# Recognition of Cas2 by an antibody Fv

The target is the bacterial CRISPR-associated endoribonuclease Cas2: MWMLVMFDLPVDTDENRKAANDFRHDLLDFGFERCQYSVYLRFCEGREQADTWTRRVQAVLPPGGKVYCLYFTDKQYEGIVRFERRQRRKKVKNPDQYQLF

The starting binder is an antibody Fv: VH: EVQLQESGPSLVKPSQTLSLTCSVTGDSITSDTWSWIRKFPGNKLEYMGYIKPLGNTNYHPSLKSRISITRDTSKNQYYLQLNSVTTEDTATYYCASDRLGVWGAGTTVTVSS VL: DIVLTQSPATLSVTPGDSVSLSCRASQSVDDYLHWYQQKSHESPRLLIKYASTLVSGIPSRFSGSGSGTDFTLSINSVETEDFGMYFCQQNKNVPYTFGGGTKLEIK

Predicted structure:
């Protein structure tokens, strides 16, 4: 199962920019990887782990803005279509089960 | 149940550093954002800043040059340091949980020569 | 900084009256506005979060409404224990800010 965090945060003051940047670093420290600007992904072993990470993300939420948490099955994740410079890109892979031990 | 308690000196001389401790029970300080707020004579409240679960801080811009919020996770405590105090820093200082809106009882600090 | 303006500064009422306290923001805070009560020699107590969500354990005579810039705290049938200071607080933008307060006092 995959967890996606996407957000739109206020950046109109130095303090808001710091809060937004701190949130991005917190997601990286939680093991999320940046997919795009303001879009982050993390693999979760199941629903309970995804719920745990949702609570952890909630604990580090920045002021204001909107933060969405989306959840995908491994099948849905492998089905993601990517385009870069108007070209379809290689399919993404789920982690090997062996790497999780 | 989360409880917070402030501790520190009640009197500080001008130009010195004000140092306060917040002791937290009922939750880990790594599971929430924790803040310092002060109430001036005349009932004006000022949010001074916070420390996040992973240690990131953010401060009121008027205090940024002289404030520090730190923590000791092994003691479940977090701290306020305010440098170069003046009589205008005389206030009641509160620690608070950002997520729960629960505050400590407050500690009154007077800055006077 | 977002300025929160509370009115009136003082509201004198008899127990049993219903009252409304106003908080106005200098720019939109969406629904990131919270209401606190502070009685003499006590710490602030959170009453309402996110403009209208009643905090667990707070009497149902308290309610909140509004969004954007104009917010109201309502107390239906004021009780003697309700007298004290009321503050609004926004946490949409850093620095977080408080209103100047409304004193609810016995007439």
């Amino acid at each position: 199962m995959w967890m996606l965090v996407m957000f739109d945060l206020p950046v109109d003051t130095d303090e808001n920019r710091k809060a937004a940047n701190d949130f991005r670093h917190d997601l990286l420290d939680f093991g999320f990887e940046r997919c795009q600007y303001s879009v982050y992904l993390r693999f979760c072993e199941g629903r309970e782990q995804a719920d745990t990470w949702t609570r952890r993300v909630q604990a580090v939420l920045p002021p204001g803005g909107k933060v969405y948490c989306l959840y995908f099955t491994d099948k849905q994740y492998e089905g993601i279509v990517r385009f870069e410079r108007r070209q379809r890109r290689k399919k993404v892979k789920n982690p090997d089960q062996y790497q999780l031990f | 149940e989360v409880q917070l308690q402030e501790s520190g000196p009640s009197l500080v001389k001008p130009s010195q550093t004000l140092s306060l401790t917040c002791s937290v029970t009922g939750d880990s300080i790594t599971s929430d954002t924790w803040s310092w707020i002060r109430k001036f004579p005349g009932n004006k409240l000022e949010y001074m800043g916070y420390i996040k679960p992973l240690g990131n801080t953010n401060y009121h811009p008027s205090l940024k040059s002289r404030i520090s919020i730190t923590r000791d996770t092994s003691k479940n405590q977090y701290y306020l340091q305010l440098n170069s105090v003046t009589t205008e820093d005389t206030a009641t200082y509160y620690c608070a949980s950002d997520r729960l809106g629960v505050w400590g009882a407050g500690t009154t600090v007077t800055v006077s020569s | 900084d977002i300025v929160l303006t509370q009115s009136p500064a003082t509201l004198s009422v008899t127990p049993g009256d219903s009252v409304s306290l106003s908080c106005r923001a200098s720019q939109s805070v969406d629904d990131y506005l919270h209401w606190y009560q502070q009685k003499s020699h006590e710490s602030p107590r959170l009453l309402i979060k996110y403009a209208s969500t009643l905090v667990s354990g707070i009497p149902s005579r308290f309610s909140g409404s509004g969004s954007g810039t104009d917010f109201t705290l309502s107390i239906n049938s004021v009780e003697t224990e309700d007298f004290g200071m009321y503050f609004c607080q926004q946490n949409k933008n850093v620095p977080y800010t408080f209103g100047g307060g409304t004193k609810l006092e016995i007439k």

The prefixes H: and L: mark the binder's heavy and light chains, each numbered sequentially, and unprefixed residues belong to the target. All structures and binding effects described here come from computation rather than measurement.

The site includes an acid-rich helical stretch from D14 to F30, the helical residues A59 and V60, and loops carrying P10, T13 and P63 to G65. CDR-H2 lies against the helices, while CDR-L1 and CDR-L3 meet the loops and the area around E15. The starting design is the first running best.

## Trial 1: H:Y50D and H:K52N

Both edits fall in CDR-H2. H:Y50 only grazes A19 and P63, whereas H:K52 forms a salt bridge with D26, packs against V60 and hydrogen-bonds to its backbone.

The pair underperforms in silico and yields no reliable pose. Removing a positive charge and adding a negative one probably suits this acidic surface poorly, although the two effects cannot be separated.

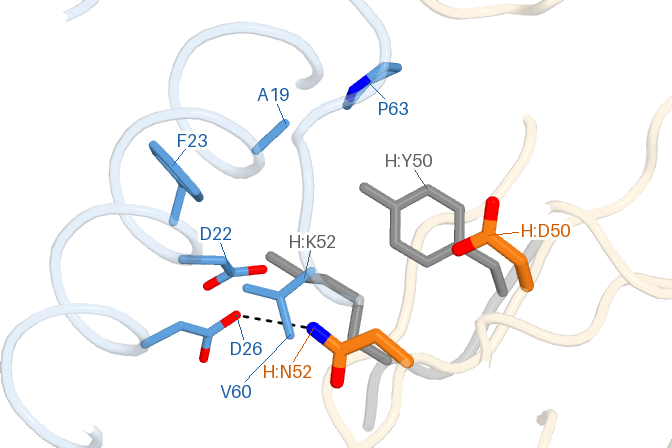
H:Y50D and H:K52N near A19, D26, V60 and P63, with old side chains in gray, new ones in orange and target residues in blue. Each close-up shows one of several predicted models, with close polar atoms joined by dashes; the text counts only contacts that most of the models share.

## Trial 2: H:L54A

This edit shortens a CDR-H2 leucine that rests against D26 and F30.

Predicted affinity decreases, and the variant cannot be placed with confidence. A methyl group is presumably too short to cover the F30 ring as leucine does.

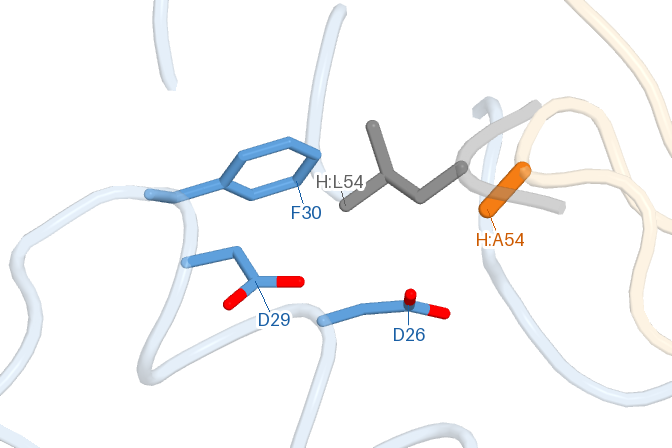
H:L54A beside D26, D29 and F30.

## Trial 3: L:N93D

In CDR-L3, L:N93 makes only glancing contact with P10, D12 and N16. Aspartate keeps its shape but adds a negative charge.

The edit is computed to be unfavorable. The pose is uncertain, but repulsion from D12 is a plausible cause.

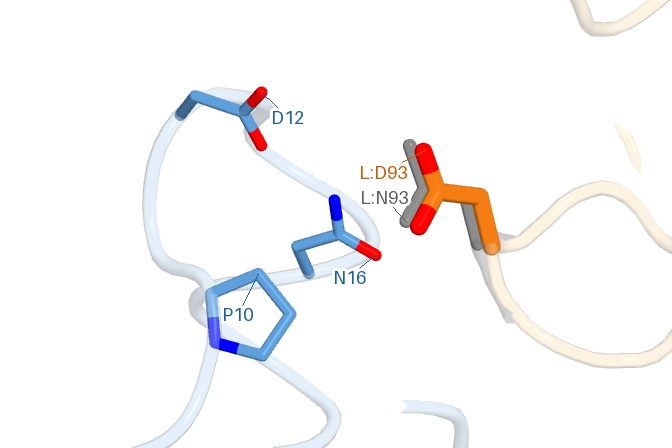
L:N93D with P10, D12 and N16.

## Trial 4: L:Y32I

L:Y32, in CDR-L1, lies against G64 and hydrogen-bonds to the backbone of G65.

Isoleucine is predicted to be deleterious, and no dependable pose emerges. A branched, wholly nonpolar side chain may be a poor neighbor for the exposed backbone of these glycines.

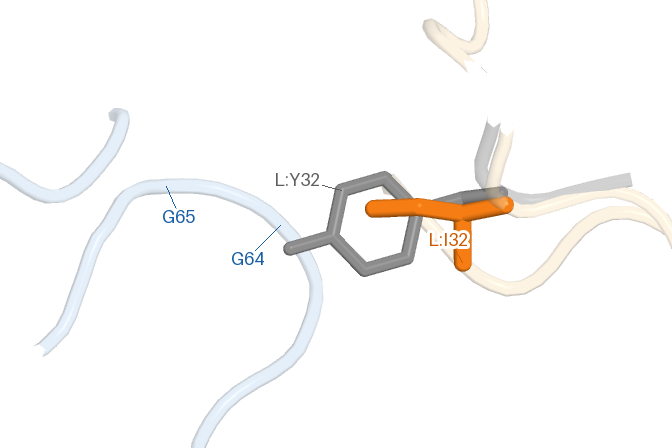
L:Y32I next to G64 and G65.

## Trial 5: H:L54I

The leucine that contacts D26 and F30 becomes its isomer, isoleucine.

This variant underperforms in silico, with its placement unresolved. Since size and hydrophobicity are essentially unchanged, shape is the likely issue: isoleucine branches closer to the backbone.

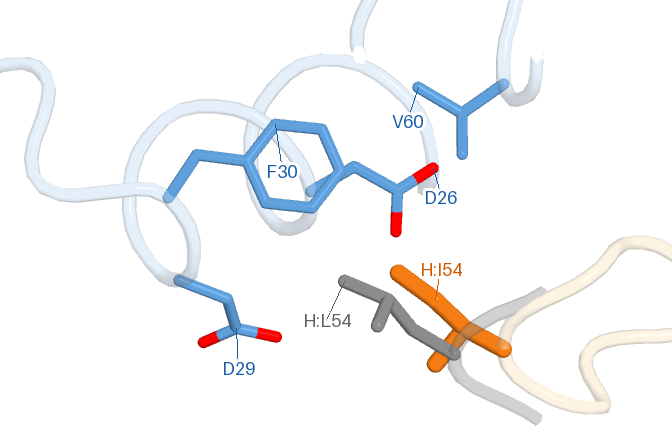
H:L54I among D26, D29, F30 and V60.

## Trial 6: L:P95N

L:P95, in CDR-L3, has no lasting contact with the target. Asparagine replaces its ring with a polar amide.

Predicted affinity increases, and the variant becomes the running best. L:N95 hydrogen-bonds to T13, while L:N93 now packs against P10 and L:V94 against N16. Besides supplying a polar partner, the edit may free the loop to settle closer to the target.

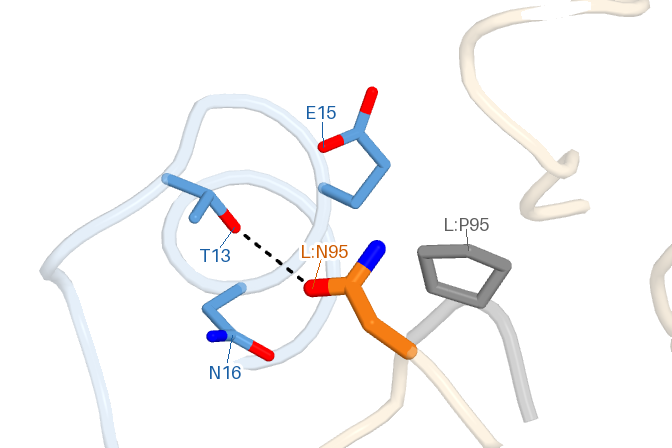
L:P95N near T13, E15 and N16.

## Trial 7: H:N58D and L:Y96H

H:N58, in CDR-H2, packs against E15 and hydrogen-bonds to its backbone. L:Y96, in CDR-L3, rests on P63.

Together the edits are computed to be strongly unfavorable, and the model finds no convincing pose. Aspartate would lose the amide's hydrogen-bond donor and put a negative charge beside E15, but the histidine may also contribute.

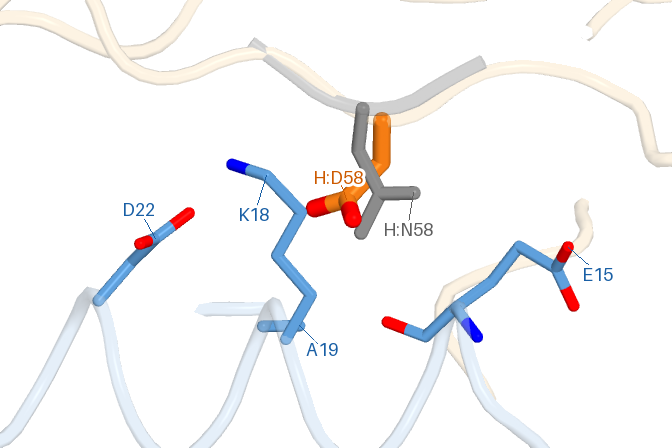
H:N58D, laid onto the earlier design's pose, with E15, K18, A19 and D22.

## Trial 8: L:Y96N

Here the tyrosine on P63 is changed alone, to asparagine.

The edit is predicted to be neutral and is not kept. L:N96 makes no persistent contact, and both the L:N95 bond to T13 and the L:V94 packing on N16 disappear. H:Y50 now packs against P63, which may compensate.

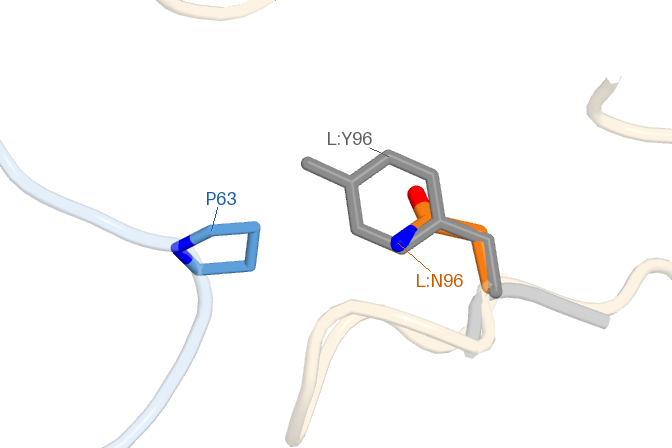
L:Y96N beside P63.

## Trial 9: H:R99T

H:R99, in CDR-H3, merely brushes Q58 and A59. Threonine is shorter and uncharged.

Predicted affinity is essentially unchanged, so the running best stands. H:T99 has no regular contact with the target, suggesting that this peripheral arginine contributes little.

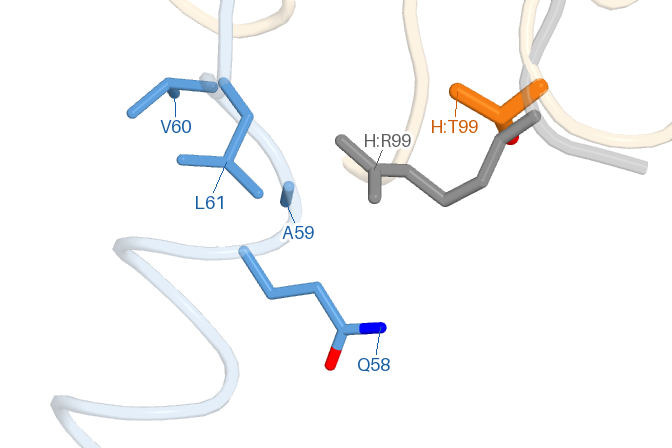
H:R99T near Q58, A59, V60 and L61.

## Trial 10: H:N58K and L:N95E

Charged residues replace H:N58, which holds E15, and L:N95, which hydrogen-bonds to T13.

The pair underperforms by a wide margin in silico and gives no trustworthy pose. Lysine could clash with nearby K18, and glutamate could be repelled by D14 and E15. Neither explanation is tested alone.

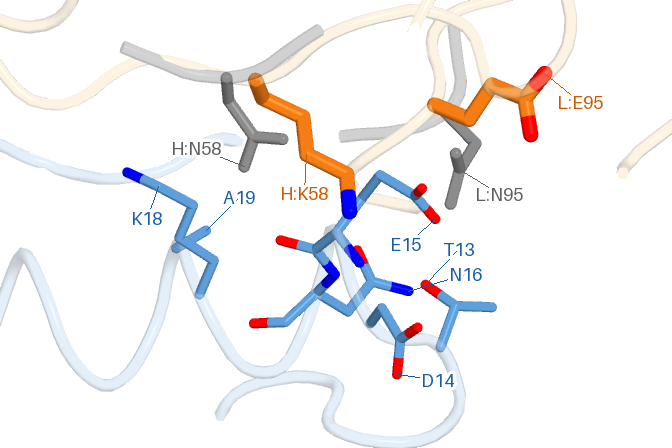
H:N58K and L:N95E, laid onto the earlier design's pose, with T13 to N16, K18 and A19.

## Trial 11: H:N56R

H:N56, in CDR-H2, packs against D22 and hydrogen-bonds to D26. Arginine is longer and positively charged.

Predicted affinity increases sharply, making this the running best, with L:P95N retained. H:R56 packs along D22 and the target's H25 and forms salt bridges with D26 and D29. These aspartates lie about a helical turn apart, a spacing that appears well suited to arginine's reach and broad guanidinium group.

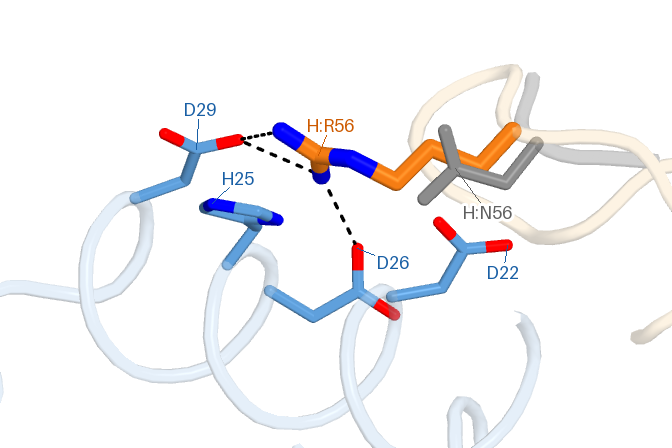
H:N56R with D22, H25, D26 and D29 of the target.

## Trial 12: L:Y32N and L:Y96I

Two tyrosines are replaced: L:Y32, which contacts G64 and G65, and L:Y96, which rests on P63.

The pair outperforms the running best in silico, and both edits are carried forward. L:N32 has no stable contact and L:I96 only skims P63, so the contacts do not explain the gain, and neither edit can be credited alone. Given this result, the loss with L:Y32I may reflect isoleucine itself or the earlier background more than a need for tyrosine.

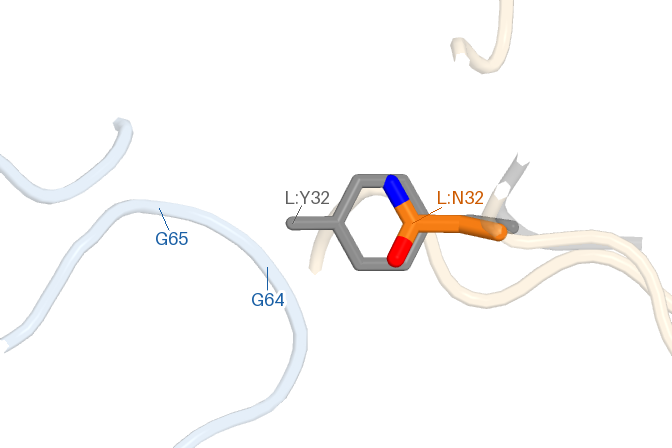
L:Y32N next to G64 and G65.

## Trial 13: H:Y59F

This edit removes the hydroxyl from a CDR-H2 tyrosine that lightly touches E15.

The computed effect is neutral, and the edit is not adopted. Phenylalanine keeps the same marginal contact, so the hydroxyl seems to matter little.

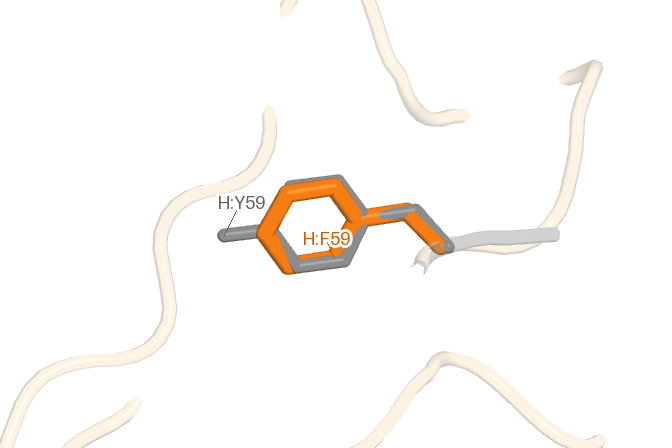
H:Y59F, with no target residue close enough to be drawn.

## Trial 14: H:L54V

In the running best, H:L54 packs against D26, D29 and F30. Valine is one carbon smaller.

The change is predicted to be deleterious. H:V54 keeps only F30, and H:N58 stops packing on E15, although hydrogen bonds appear from H:T33 to the A59 backbone and between the backbones of L:N91 and G64. Taken with alanine and isoleucine, this suggests that leucine's outer fork is what best spans the patch.

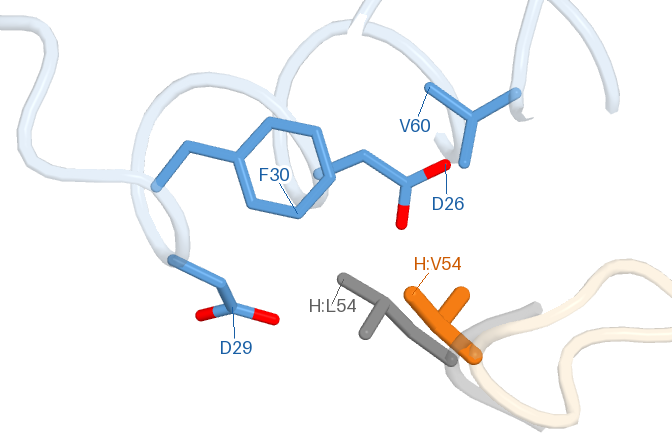
H:L54V among D26, D29, F30 and V60.

## Trial 15: L:N91Q

L:N91, in CDR-L3, sits at the fringe of P63 and G64. Glutamine extends it by a methylene.

The variant performs on a par with the running best in silico and is set aside. L:Q91 packs against P63 while H:N58 loses its packing on E15, and these changes may cancel.

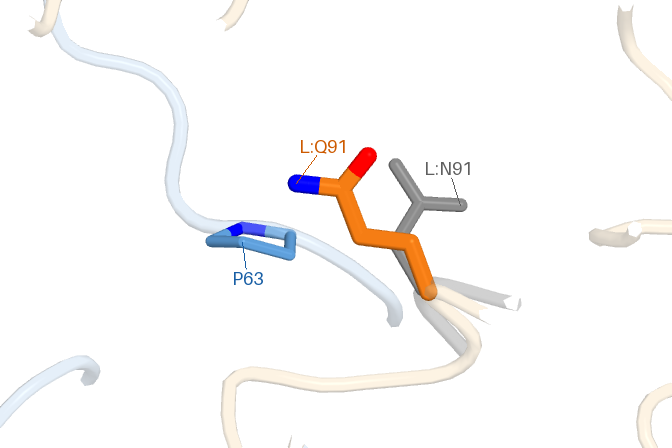
L:N91Q beside P63.

## Trial 16: H:R56G

Glycine removes the side chain that lies along D22 and H25 and pairs with D26 and D29.

Predicted affinity decreases steeply. H:G56 retains only a faint contact with D22. Glycine may also loosen the loop, but together with trial 11 the result points to a major role for the salt bridges.

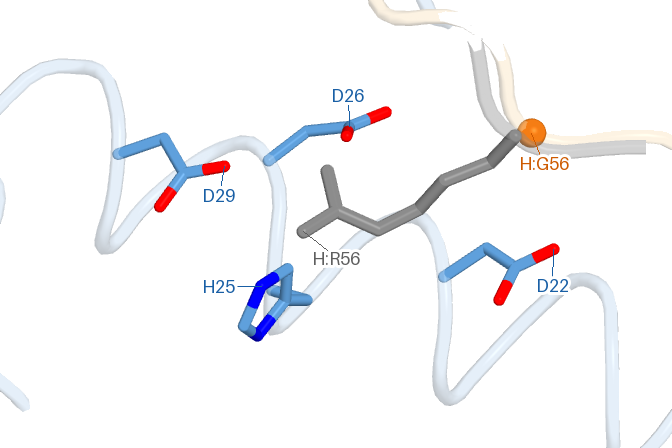
H:R56G with D22, H25, D26 and D29 of the target.

## Trial 17: L:N91F and L:N93Y

Aromatic rings replace L:N91, at the edge of P63 and G64, and L:N93, which packs against P10 and N16.

The combination is computed to be unfavorable. L:Y93 keeps the old contacts, and L:F91 makes a backbone-to-backbone hydrogen bond with G64. H:T33, H:Y50 and H:R99 gain contacts with A59, P63 and Q58, respectively. However, L:N95 loses its hydrogen bonds to T13 and E15, and H:N58 its packing on E15. The added bulk may shift the binder away from that region, though neither edit is isolated.

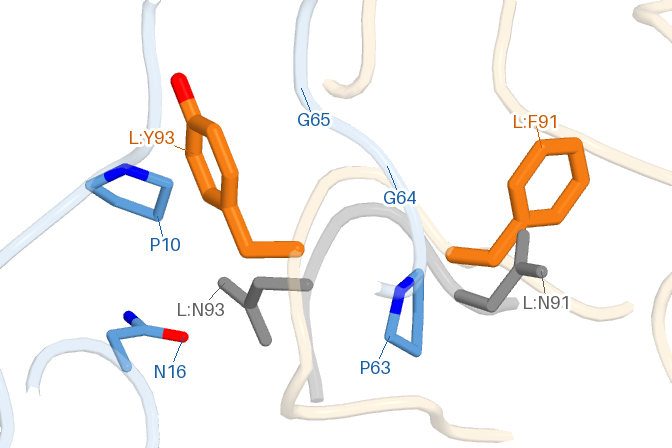
L:N91F and L:N93Y with P10, N16, P63, G64 and G65.

## Trial 18: L:V94I

L:V94, in CDR-L3, nestles among E15, N16 and P63, and its backbone hydrogen-bonds to N16. Isoleucine adds one carbon.

The edit is predicted to be strongly deleterious. L:I94 keeps E15 and N16 but loses P63. L:N95 no longer bonds to T13 or E15, and H:N58 stops packing on E15, while H:T33 and L:N91 gain bonds to the A59 and G64 backbones. Valine probably fills a tight space in which extra bulk displaces its neighbors.

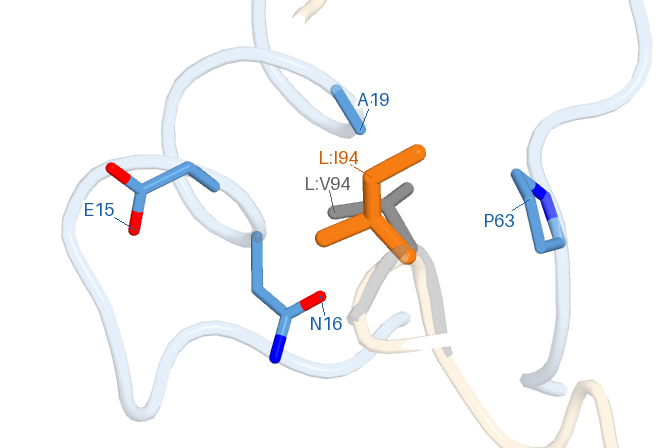
L:V94I among E15, N16, A19 and P63.

## What the target wants from a binder

The overall best design, from trial 12, carries H:N56R, L:Y32N, L:P95N and L:Y96I. Its modelled interface is confident, and it greatly outperforms the start in silico.

Its sequence is: VH: EVQLQESGPSLVKPSQTLSLTCSVTGDSITSDTWSWIRKFPGNKLEYMGYIKPLGRTNYHPSLKSRISITRDTSKNQYYLQLNSVTTEDTATYYCASDRLGVWGAGTTVTVSS VL: DIVLTQSPATLSVTPGDSVSLSCRASQSVDDNLHWYQQKSHESPRLLIKYASTLVSGIPSRFSGSGSGTDFTLSINSVETEDFGMYFCQQNKNVNITFGGGTKLEIK

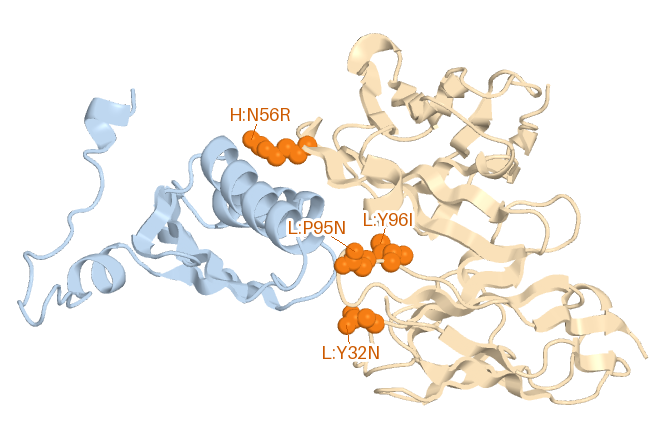
The final complex, with the target in pale blue, the binder in pale orange and side chains that differ from the start as orange spheres.

The predictions favor positive charge from CDR-H2 facing the acidic helix. The clearest case is arginine at H:56, reaching D26 and D29. H:K52 also pairs with D26, although it is never changed alone. Beside them, H:54 prefers leucine against F30, and the untested H:P53 covers A59 and V60.

Around T13, E15 and N16, the predictions favor compact, uncharged residues. Valine fits at L:94, and asparagine at L:95 hydrogen-bonds to all three. The asparagines at H:58 and L:93 are best retained, though the evidence for H:58 comes only from paired edits. H:59 and H:99 tolerate the changes tried, and the tyrosines at L:32 and L:96 can be replaced together.

The predictions disfavor new acidic residues near the target's carboxylates, shorter or β-branched side chains at H:54, loss of the H:56 arginine, extra bulk at L:94, and paired aromatics at L:91 and L:93. Even a conservative edit can carry a large predicted cost where the fit is close.